The target was the dirigent protein of Chenggangzhangella methanolivorans.

Target sequence: MMGAVVNVDGSLDRGTAGASSFLIGGITGNYEIGFDRDVSHCYYSVSISNGPGYFAFTQERFGNPNAVFVGTHRMSGTSTVATNVKFRLIVFCPAS

Starting minibinder sequence: DSLKSTAKQIASMVESNGGKHEITLFFEMEVDGKTVAVTLNVKNLKELRKALKKVLKKYGKKLKKAMRSFFELMLKAAEEAEQ

A model of the two together, with the target as the first chain:
Amino acid sequence: MMGAVVNVDGSLDRGTAGASSFLIGGITGNYEIGFDRDVSHCYYSVSISNGPGYFAFTQERFGNPNAVFVGTHRMSGTSTVATNVKFRLIVFCPAS
Amino acid sequence: DSLKSTAKQIASMVESNGGKHEITLFFEMEVDGKTVAVTLNVKNLKELRKALKKVLKKYGKKLKKAMRSFFELMLKAAEEAEQ
Repeated sequence: MMGAVVNVDGSLDRGTAGASSFLIGGITGNYEIGFDRDVSHCYYSVSISNGPGYFAFTQERFGNPNAVFVGTHRMSGTSTVATNVKFRLIVFCPAS
Repeated sequence: DSLKSTAKQIASMVESNGGKHEITLFFEMEVDGKTVAVTLNVKNLKELRKALKKVLKKYGKKLKKAMRSFFELMLKAAEEAEQ
């Protein structure tokens, strides 16, 4: 099992060995979390704790099978906006 | 981005996944003055539609208007994309 806690600015607060994180191109709410193995077929779980109206989702990271994409957003009136949020990611890869 | 545009983007993301793996969507929302966290784990549009219907059935008008509208728009986008 692998995991990371990622700060608002994309820096890694803490994680399992080999974990890394950053804002993709400095783009608000767009994070890449890298590990030291292929995770493209693993389970991902993300959570945030910022308050009502915030949401996040995971995807495999296009072009990097060792990484997970996390998108973070908030509701803003009748719109949504990408927003930087501290989040927790767990990656579970079943034994082969 | 409008709620409708974002709802369409989410439905498109789930559609393009094509069942490769579960996509996790995590929402913090207010229900009867309390913060409730909801996680959706879906592989495709059919699962997304079913999960959204369950959220709307369970919480309905207890959701604040904007969040309820967002779930309704996501459901509509998933149904339209499934066609």

All structures and binding effects described here were computed, and none was measured.

The first mutant changed binder leucine 3 to proline. In helix 1, Leu3 lay against target Met75, Thr78 and Ser79 and shared a backbone hydrogen bond with Thr78. The substitution brought a decline in predicted binding, so the starting sequence remained the working design. Pro3 touched target Ser79 and Thr80 instead. Proline cannot donate a backbone hydrogen bond, which may have compounded the lost packing.

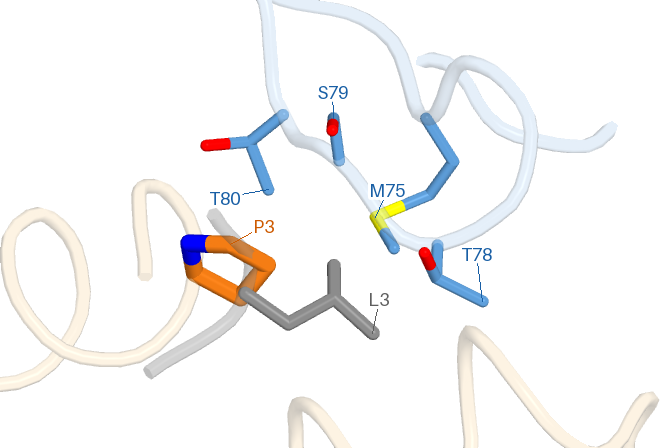
Leucine 3 to proline, with the old side chain gray, the new one orange, and target Met75, Thr78, Ser79 and Thr80 blue. Here and below, any dashes link polar atoms that lie close in one sampled model; the discussion ignores those that don't recur across predictions.

Glutamate 30 to glutamine altered a strand 1 residue resting on target Pro52. Modelled binding was reduced, and the mutant was dropped. Gln30 still met Pro52, so the missing negative charge may have mattered more than packing.

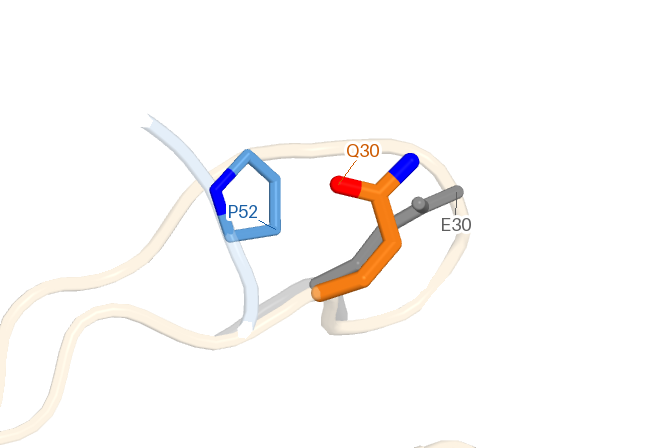
Glutamate 30 to glutamine beside target Pro52.

Methionine 67 to isoleucine replaced a helix 3 contact with target Met75. Versus the working design, this mutant was predicted to bind far worse. No reliable bound arrangement emerged. The shorter, branched isoleucine perhaps could not fit where flexible methionine had.

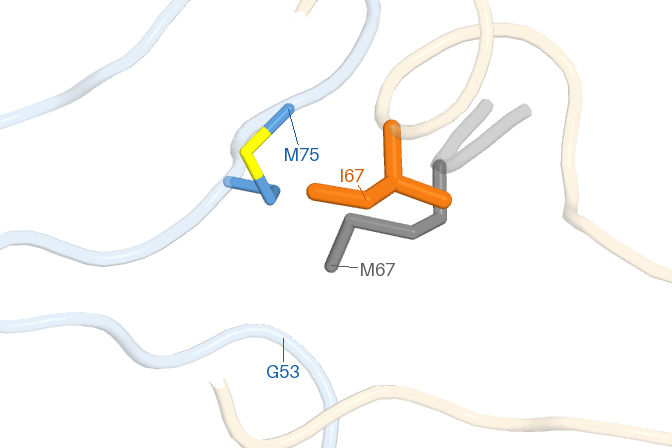
Methionine 67 to isoleucine, with target Gly53 and Met75.

Glutamine 9 to arginine changed a helix 1 residue that had no consistent contact with the target. Afterward, computed affinity was higher, and the mutant became the working design. Arg9 made no lasting contact either, leaving the gain unexplained.

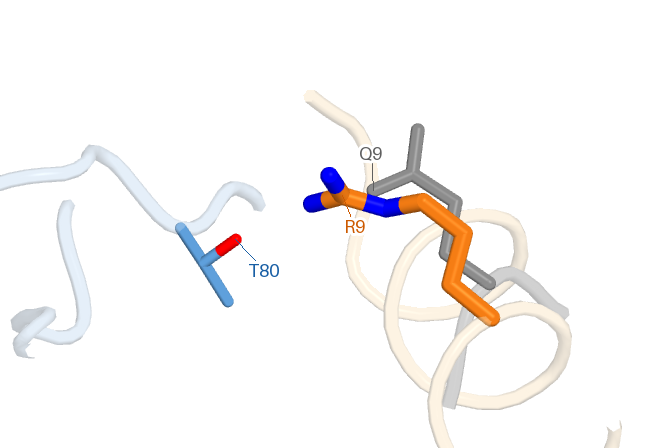
Glutamine 9 to arginine, with target Thr80.

The next mutant combined methionine 13 to histidine, asparagine 41 to threonine and alanine 66 to arginine. Met13 sat against target Phe57 and Gln59, Asn41 grazed target Tyr44, and Ala66 grazed target Met75 and Gly77. Predicted binding deteriorated sharply, and none was kept. His13 added a hydrogen bond to Gln59, Arg66 added one to the Gly77 backbone, and Thr41 had no stable partner. Elsewhere, binder Asp1 lost its bond to target Ser79, and binder Phe70 left target Thr80. The new bonds apparently did not offset the disruption, whose source was not isolated.

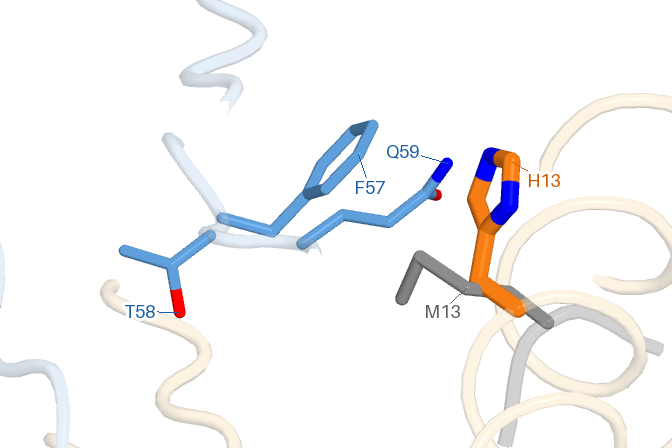
Methionine 13 to histidine, with target Phe57, Thr58 and Gln59.

Leucine 25 to isoleucine reshaped a strand 1 side chain lying on target Phe57. With it installed, the binder was predicted to be about equivalent, and Leu25 stayed. Ile25 kept the contact, suggesting that either aliphatic shape suited the ring.

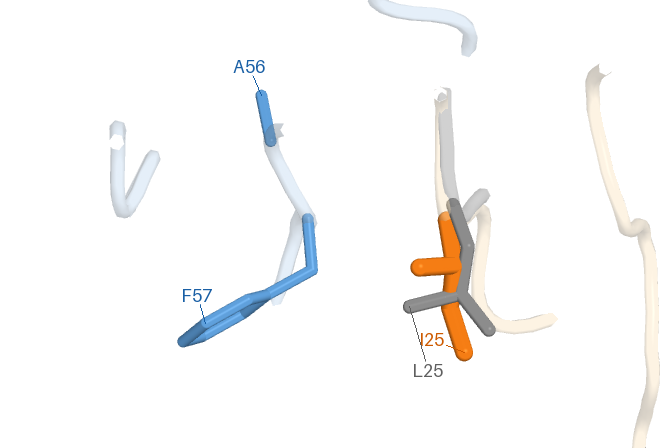
Leucine 25 to isoleucine, with target Ala56 and Phe57.

Leucine 25 to tyrosine, phenylalanine 26 to methionine and glutamate 28 to serine came together. Leu25 touched target Phe57, Phe26 covered target Val46 through Ile48, and Glu28 lay along target Ile48 through Gly51, hydrogen bonding to that loop's backbone. The result was a decline in computed binding. Tyr25 still met Phe57, but Met26 lost Val46, and Ser28 kept the hydrogen bonds while trading the loop packing for target Tyr54. Thinner coverage of this stretch was a plausible cause.

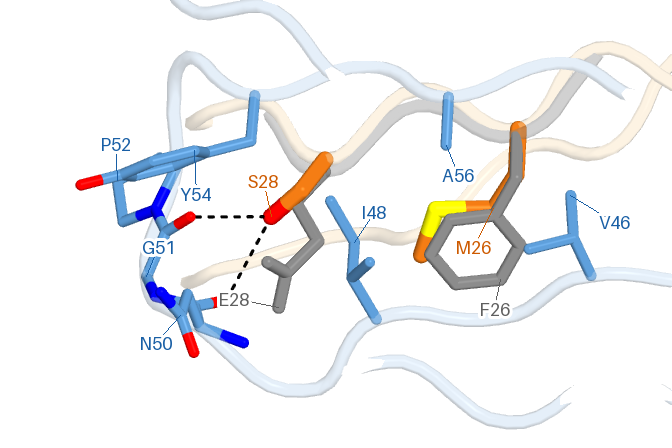
Glutamate 28 to serine and phenylalanine 26 to methionine, with target Val46, Ile48, Asn50, Gly51 and Tyr54.

Another mutant carried threonine 6 to leucine, methionine 13 to phenylalanine and phenylalanine 26 to tyrosine. Thr6 hydrogen bonded to target Thr80, Met13 met target Phe57 and Gln59, and Phe26 covered target Val46 through Ile48. Expected binding was greatly reduced. The binder could not be placed with confidence. Three larger side chains may have crowded the interface, though none could be singled out.

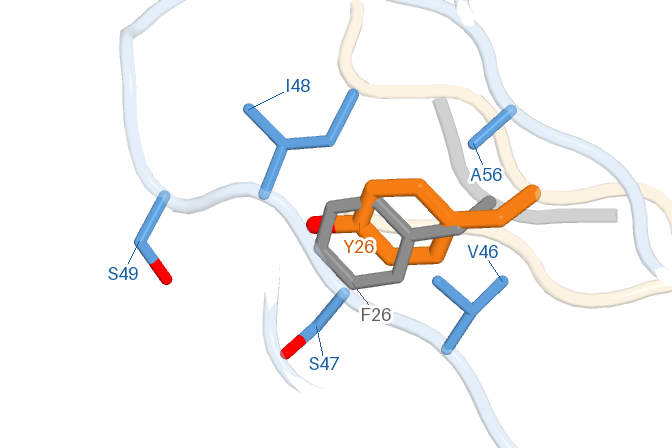
Phenylalanine 26 to tyrosine, with target Val46, Ser47, Ile48 and Ala56.

Methionine 29 to tryptophan enlarged a residue that only brushed target Pro52 and Gly53. Against the working design, it was modelled to bind far worse. Trp29 added no real contact, while neighboring binder Glu28 lost its packing against target Ile48 and Ser49. The bulky ring probably disturbed how the strand sat.

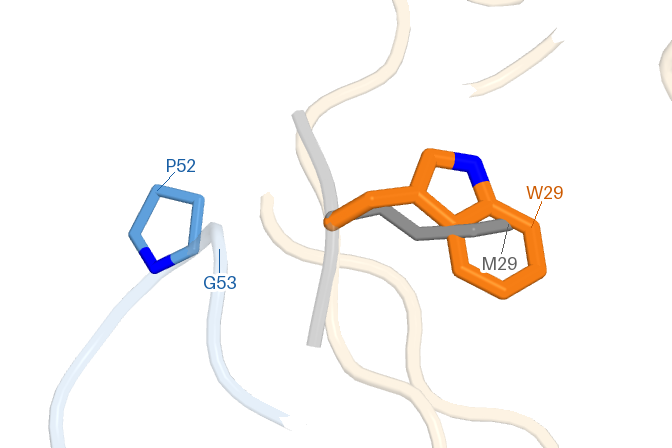
Methionine 29 to tryptophan near target Pro52 and Gly53.

Glutamate 22 to phenylalanine was combined with threonine 24 to asparagine and phenylalanine 70 to alanine. Glu22 touched target Tyr43, Thr24 hydrogen bonded to target Tyr44 and Thr58, and Phe70 contacted target Phe55, Met75 and Thr80. Predicted affinity was much lower. No dependable complex was obtained. Removing the Phe70 ring may have left a hydrophobic gap, but either other substitution could have contributed.

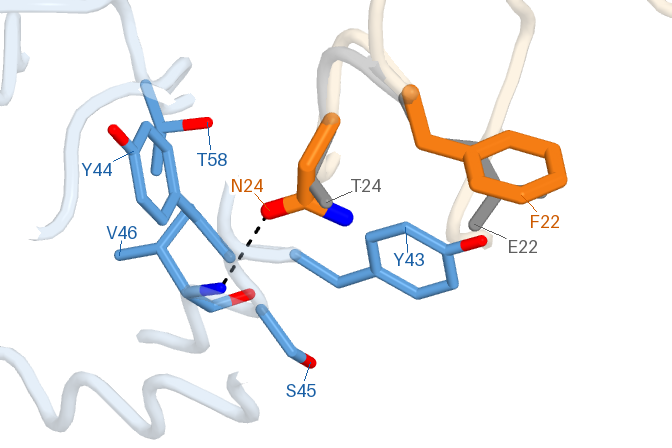
Threonine 24 to asparagine and glutamate 22 to phenylalanine, with target Tyr43 through Val46 and Thr58.

Phenylalanine 70 to leucine changed that same helix 3 contact with target Phe55, Met75 and Thr80. Computed binding remained comparable, and Phe70 was retained. Leu70 lost Thr80 but held the other two, so a sizable nonpolar side chain seemed sufficient without an aromatic ring.

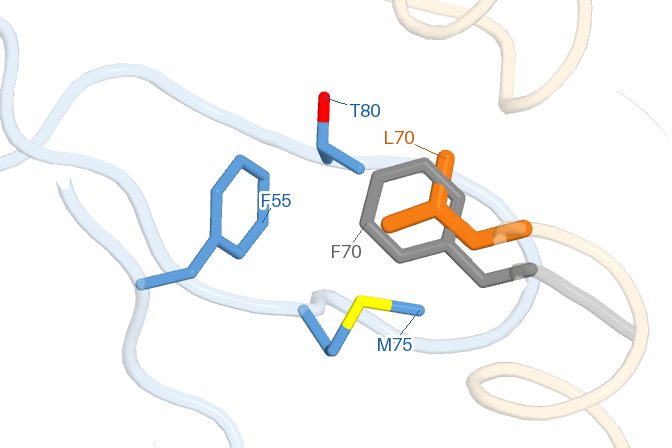
Phenylalanine 70 to leucine, with target Phe55, Met75 and Thr80.

Threonine 24 to serine removed a methyl group from a residue that touched target Ser45 and Val46 and hydrogen bonded to Thr58 and the Tyr44 backbone. With it installed, the binder was predicted to be superior and became the working design. Ser24 kept the Thr58 bonds and bonded to the backbone of Val46 instead of Tyr44, while binder Lys20 and His21 gained contact with target His41. The smaller side chain probably let this segment settle more favorably.

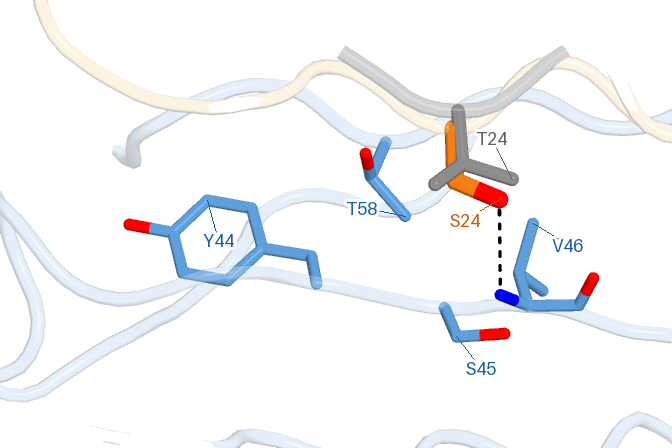
Threonine 24 to serine, with target Tyr44, Ser45, Val46 and Thr58.

Lysine 20 to tyrosine, phenylalanine 27 to leucine and methionine 29 to tyrosine followed as one mutant. Lys20 touched target His41 and formed a salt bridge with target Glu60, Phe27 lay on target Phe55, and Met29 skimmed target Pro52 and Gly53. Together they gave a steep decline in predicted binding. Tyr20 only grazed target Tyr43, Leu27 kept Phe55, and Tyr29 stayed peripheral. The lost salt bridge or another aromatic ring at position 29 could have been responsible.

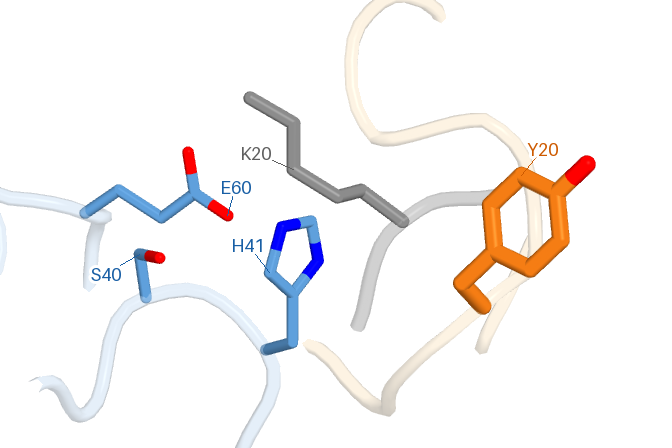
Lysine 20 to tyrosine, with target Ser40, His41 and Glu60.

Serine 2 to alanine was joined by leucine 3 to tryptophan and phenylalanine 27 to tyrosine. Ser2 lightly touched target Thr78 and Ser79, Leu3 sat against those residues and Met75, and Phe27 met target Phe55. Modelled binding was severely reduced. No trustworthy binding mode emerged. Tryptophan may have been too large for the Leu3 site, although it was not tested alone.

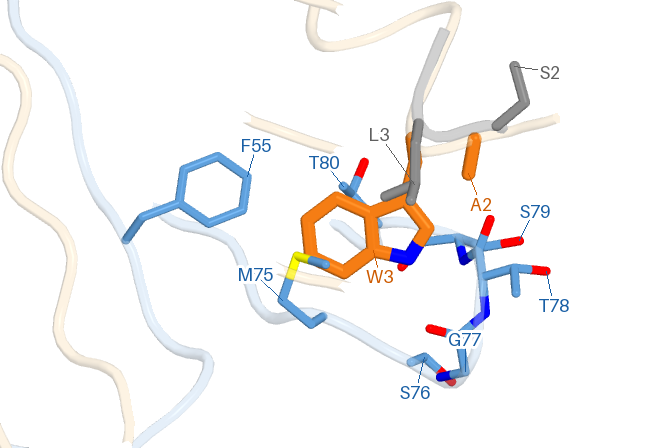
Leucine 3 to tryptophan and serine 2 to alanine, laid onto the working design's pose, with target Phe55 and Met75 through Thr80.

Glutamate 28 to aspartate shortened the side chain that lay against target Ile48, Ser49 and Gly51 and bonded to the Asn50 and Gly51 backbone. Versus the working design, it was expected to bind worse. Asp28 kept Gly51 and touched target Pro52, but lost Ile48, Ser49 and the Asn50 bond. With the charge unchanged, reach appeared to be what mattered.

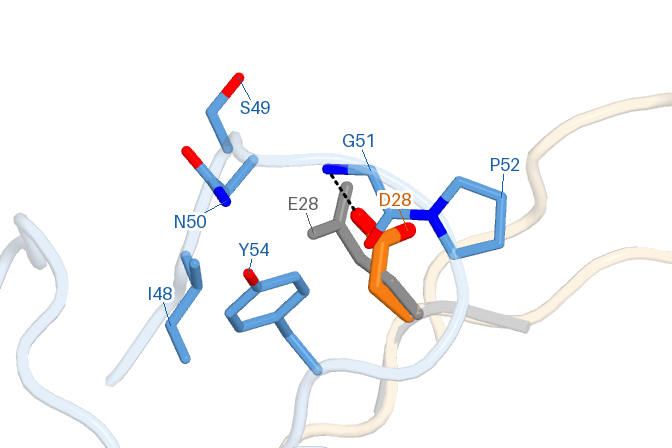
Glutamate 28 to aspartate, with target Ile48 through Pro52 and Tyr54.

Glutamate 30 to arginine reversed the charge beside target Pro52. Afterward, computed affinity was lower. Arg30 still touched Pro52, though some packing elsewhere was lost. As with glutamine, the result suggested a preference for an acid here, although no charged target partner was evident.

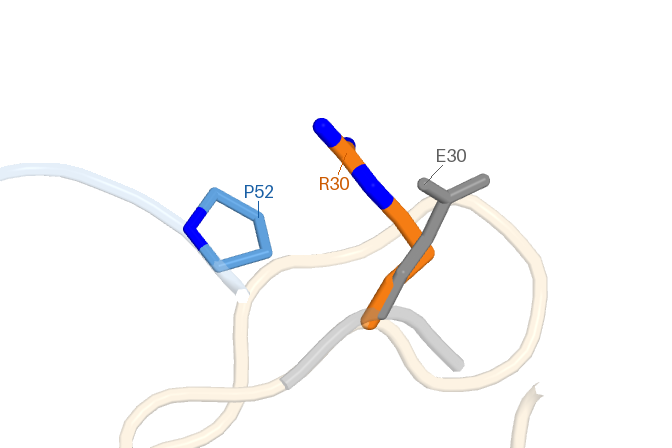
Glutamate 30 to arginine beside target Pro52.

Leucine 25 to arginine put a charge where the binder met target Phe57. Predicted binding deteriorated greatly, and the working design stood. The complex could not be modelled reliably, perhaps because a long, charged side chain was costly to bury in a site that had accepted leucine and isoleucine.

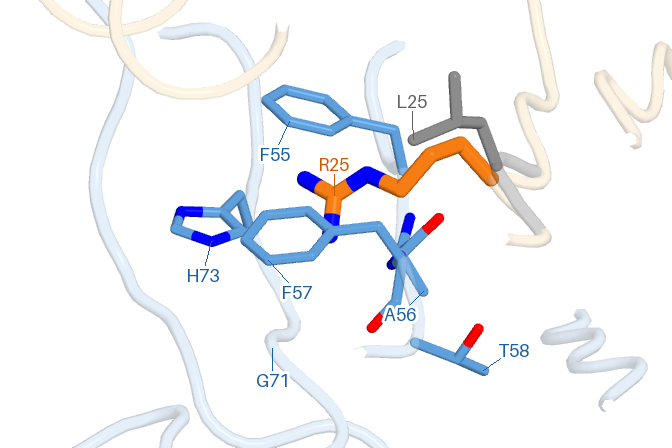
Leucine 25 to arginine, laid onto the working design's pose, with target Phe55, Phe57 and His73.

Threonine 6 to methionine, glutamate 22 to threonine and phenylalanine 27 to isoleucine were made together. Thr6 touched target Phe55 and hydrogen bonded to target Thr80, Glu22 met target Tyr43, and Phe27 also lay on Phe55. With these installed, the binder was predicted to be superior, and all three were kept. Met6 gave up the hydrogen bond but reached target His73 as well as Phe55 and Thr80. Thr22 added a bond to the target Tyr44 backbone, and Ile27 held Phe55. Binder Arg9 now touched target Phe57, which binder Leu25 had left, and binder Asn41 bonded to target Ser45. Broader packing and the new bonds probably helped, but the credit could not be divided.

That mutant was the best design, predicted to bind far better than the start. It carried glutamine 9 to arginine, threonine 24 to serine, threonine 6 to methionine, glutamate 22 to threonine and phenylalanine 27 to isoleucine.

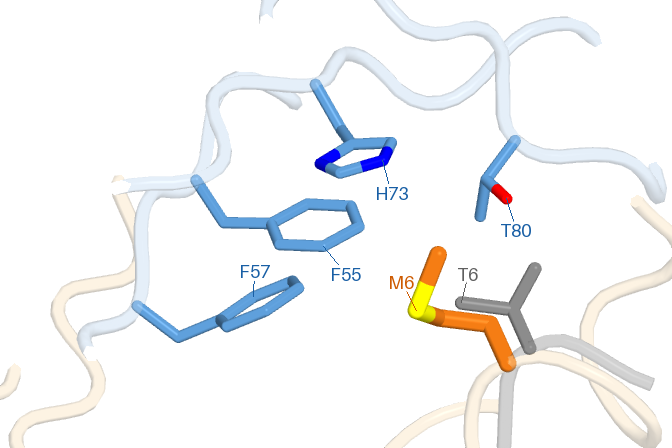
Threonine 6 to methionine, with target Phe55, Phe57, His73 and Thr80.

Final sequence: DSLKSMAKRIASMVESNGGKHTISLFIEMEVDGKTVAVTLNVKNLKELRKALKKVLKKYGKKLKKAMRSFFELMLKAAEEAEQ

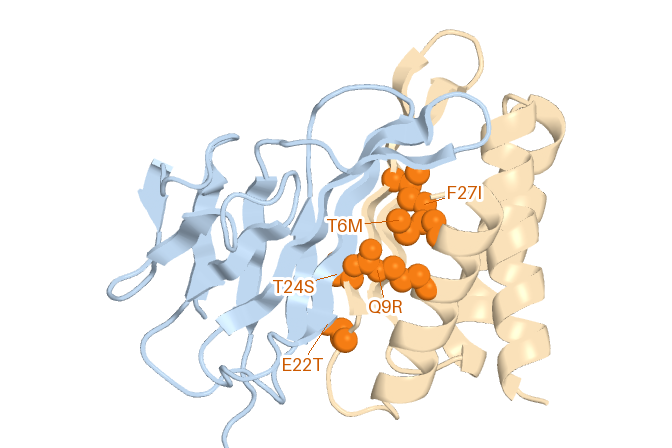
The final complex, with the target pale blue, the binder pale orange and side chains that differ from the start as orange spheres.

Overall, the predictions favored a binder strand paired with the target backbone at Gly53, Tyr54, Ala56 and Thr58. Along it, they favored a small hydroxyl at position 24, phenylalanine at 26, a nonpolar residue at 27, glutamate's reach at 28 and an acid at 30. From the helices, hydrophobic Leu3, Met6, Met13, Met67 and phenylalanine or leucine at 70 covered the target surface around Phe55, Phe57 and Met75. Binder Arg9 was also favored, and the best design had Thr22 bonded to the target backbone and Lys20 paired with target Glu60. The predictions argued against proline at binder position 3, arginine at 25, aspartate at 28, a bulky aromatic at 29, loss of the acid at 30 and isoleucine at 67.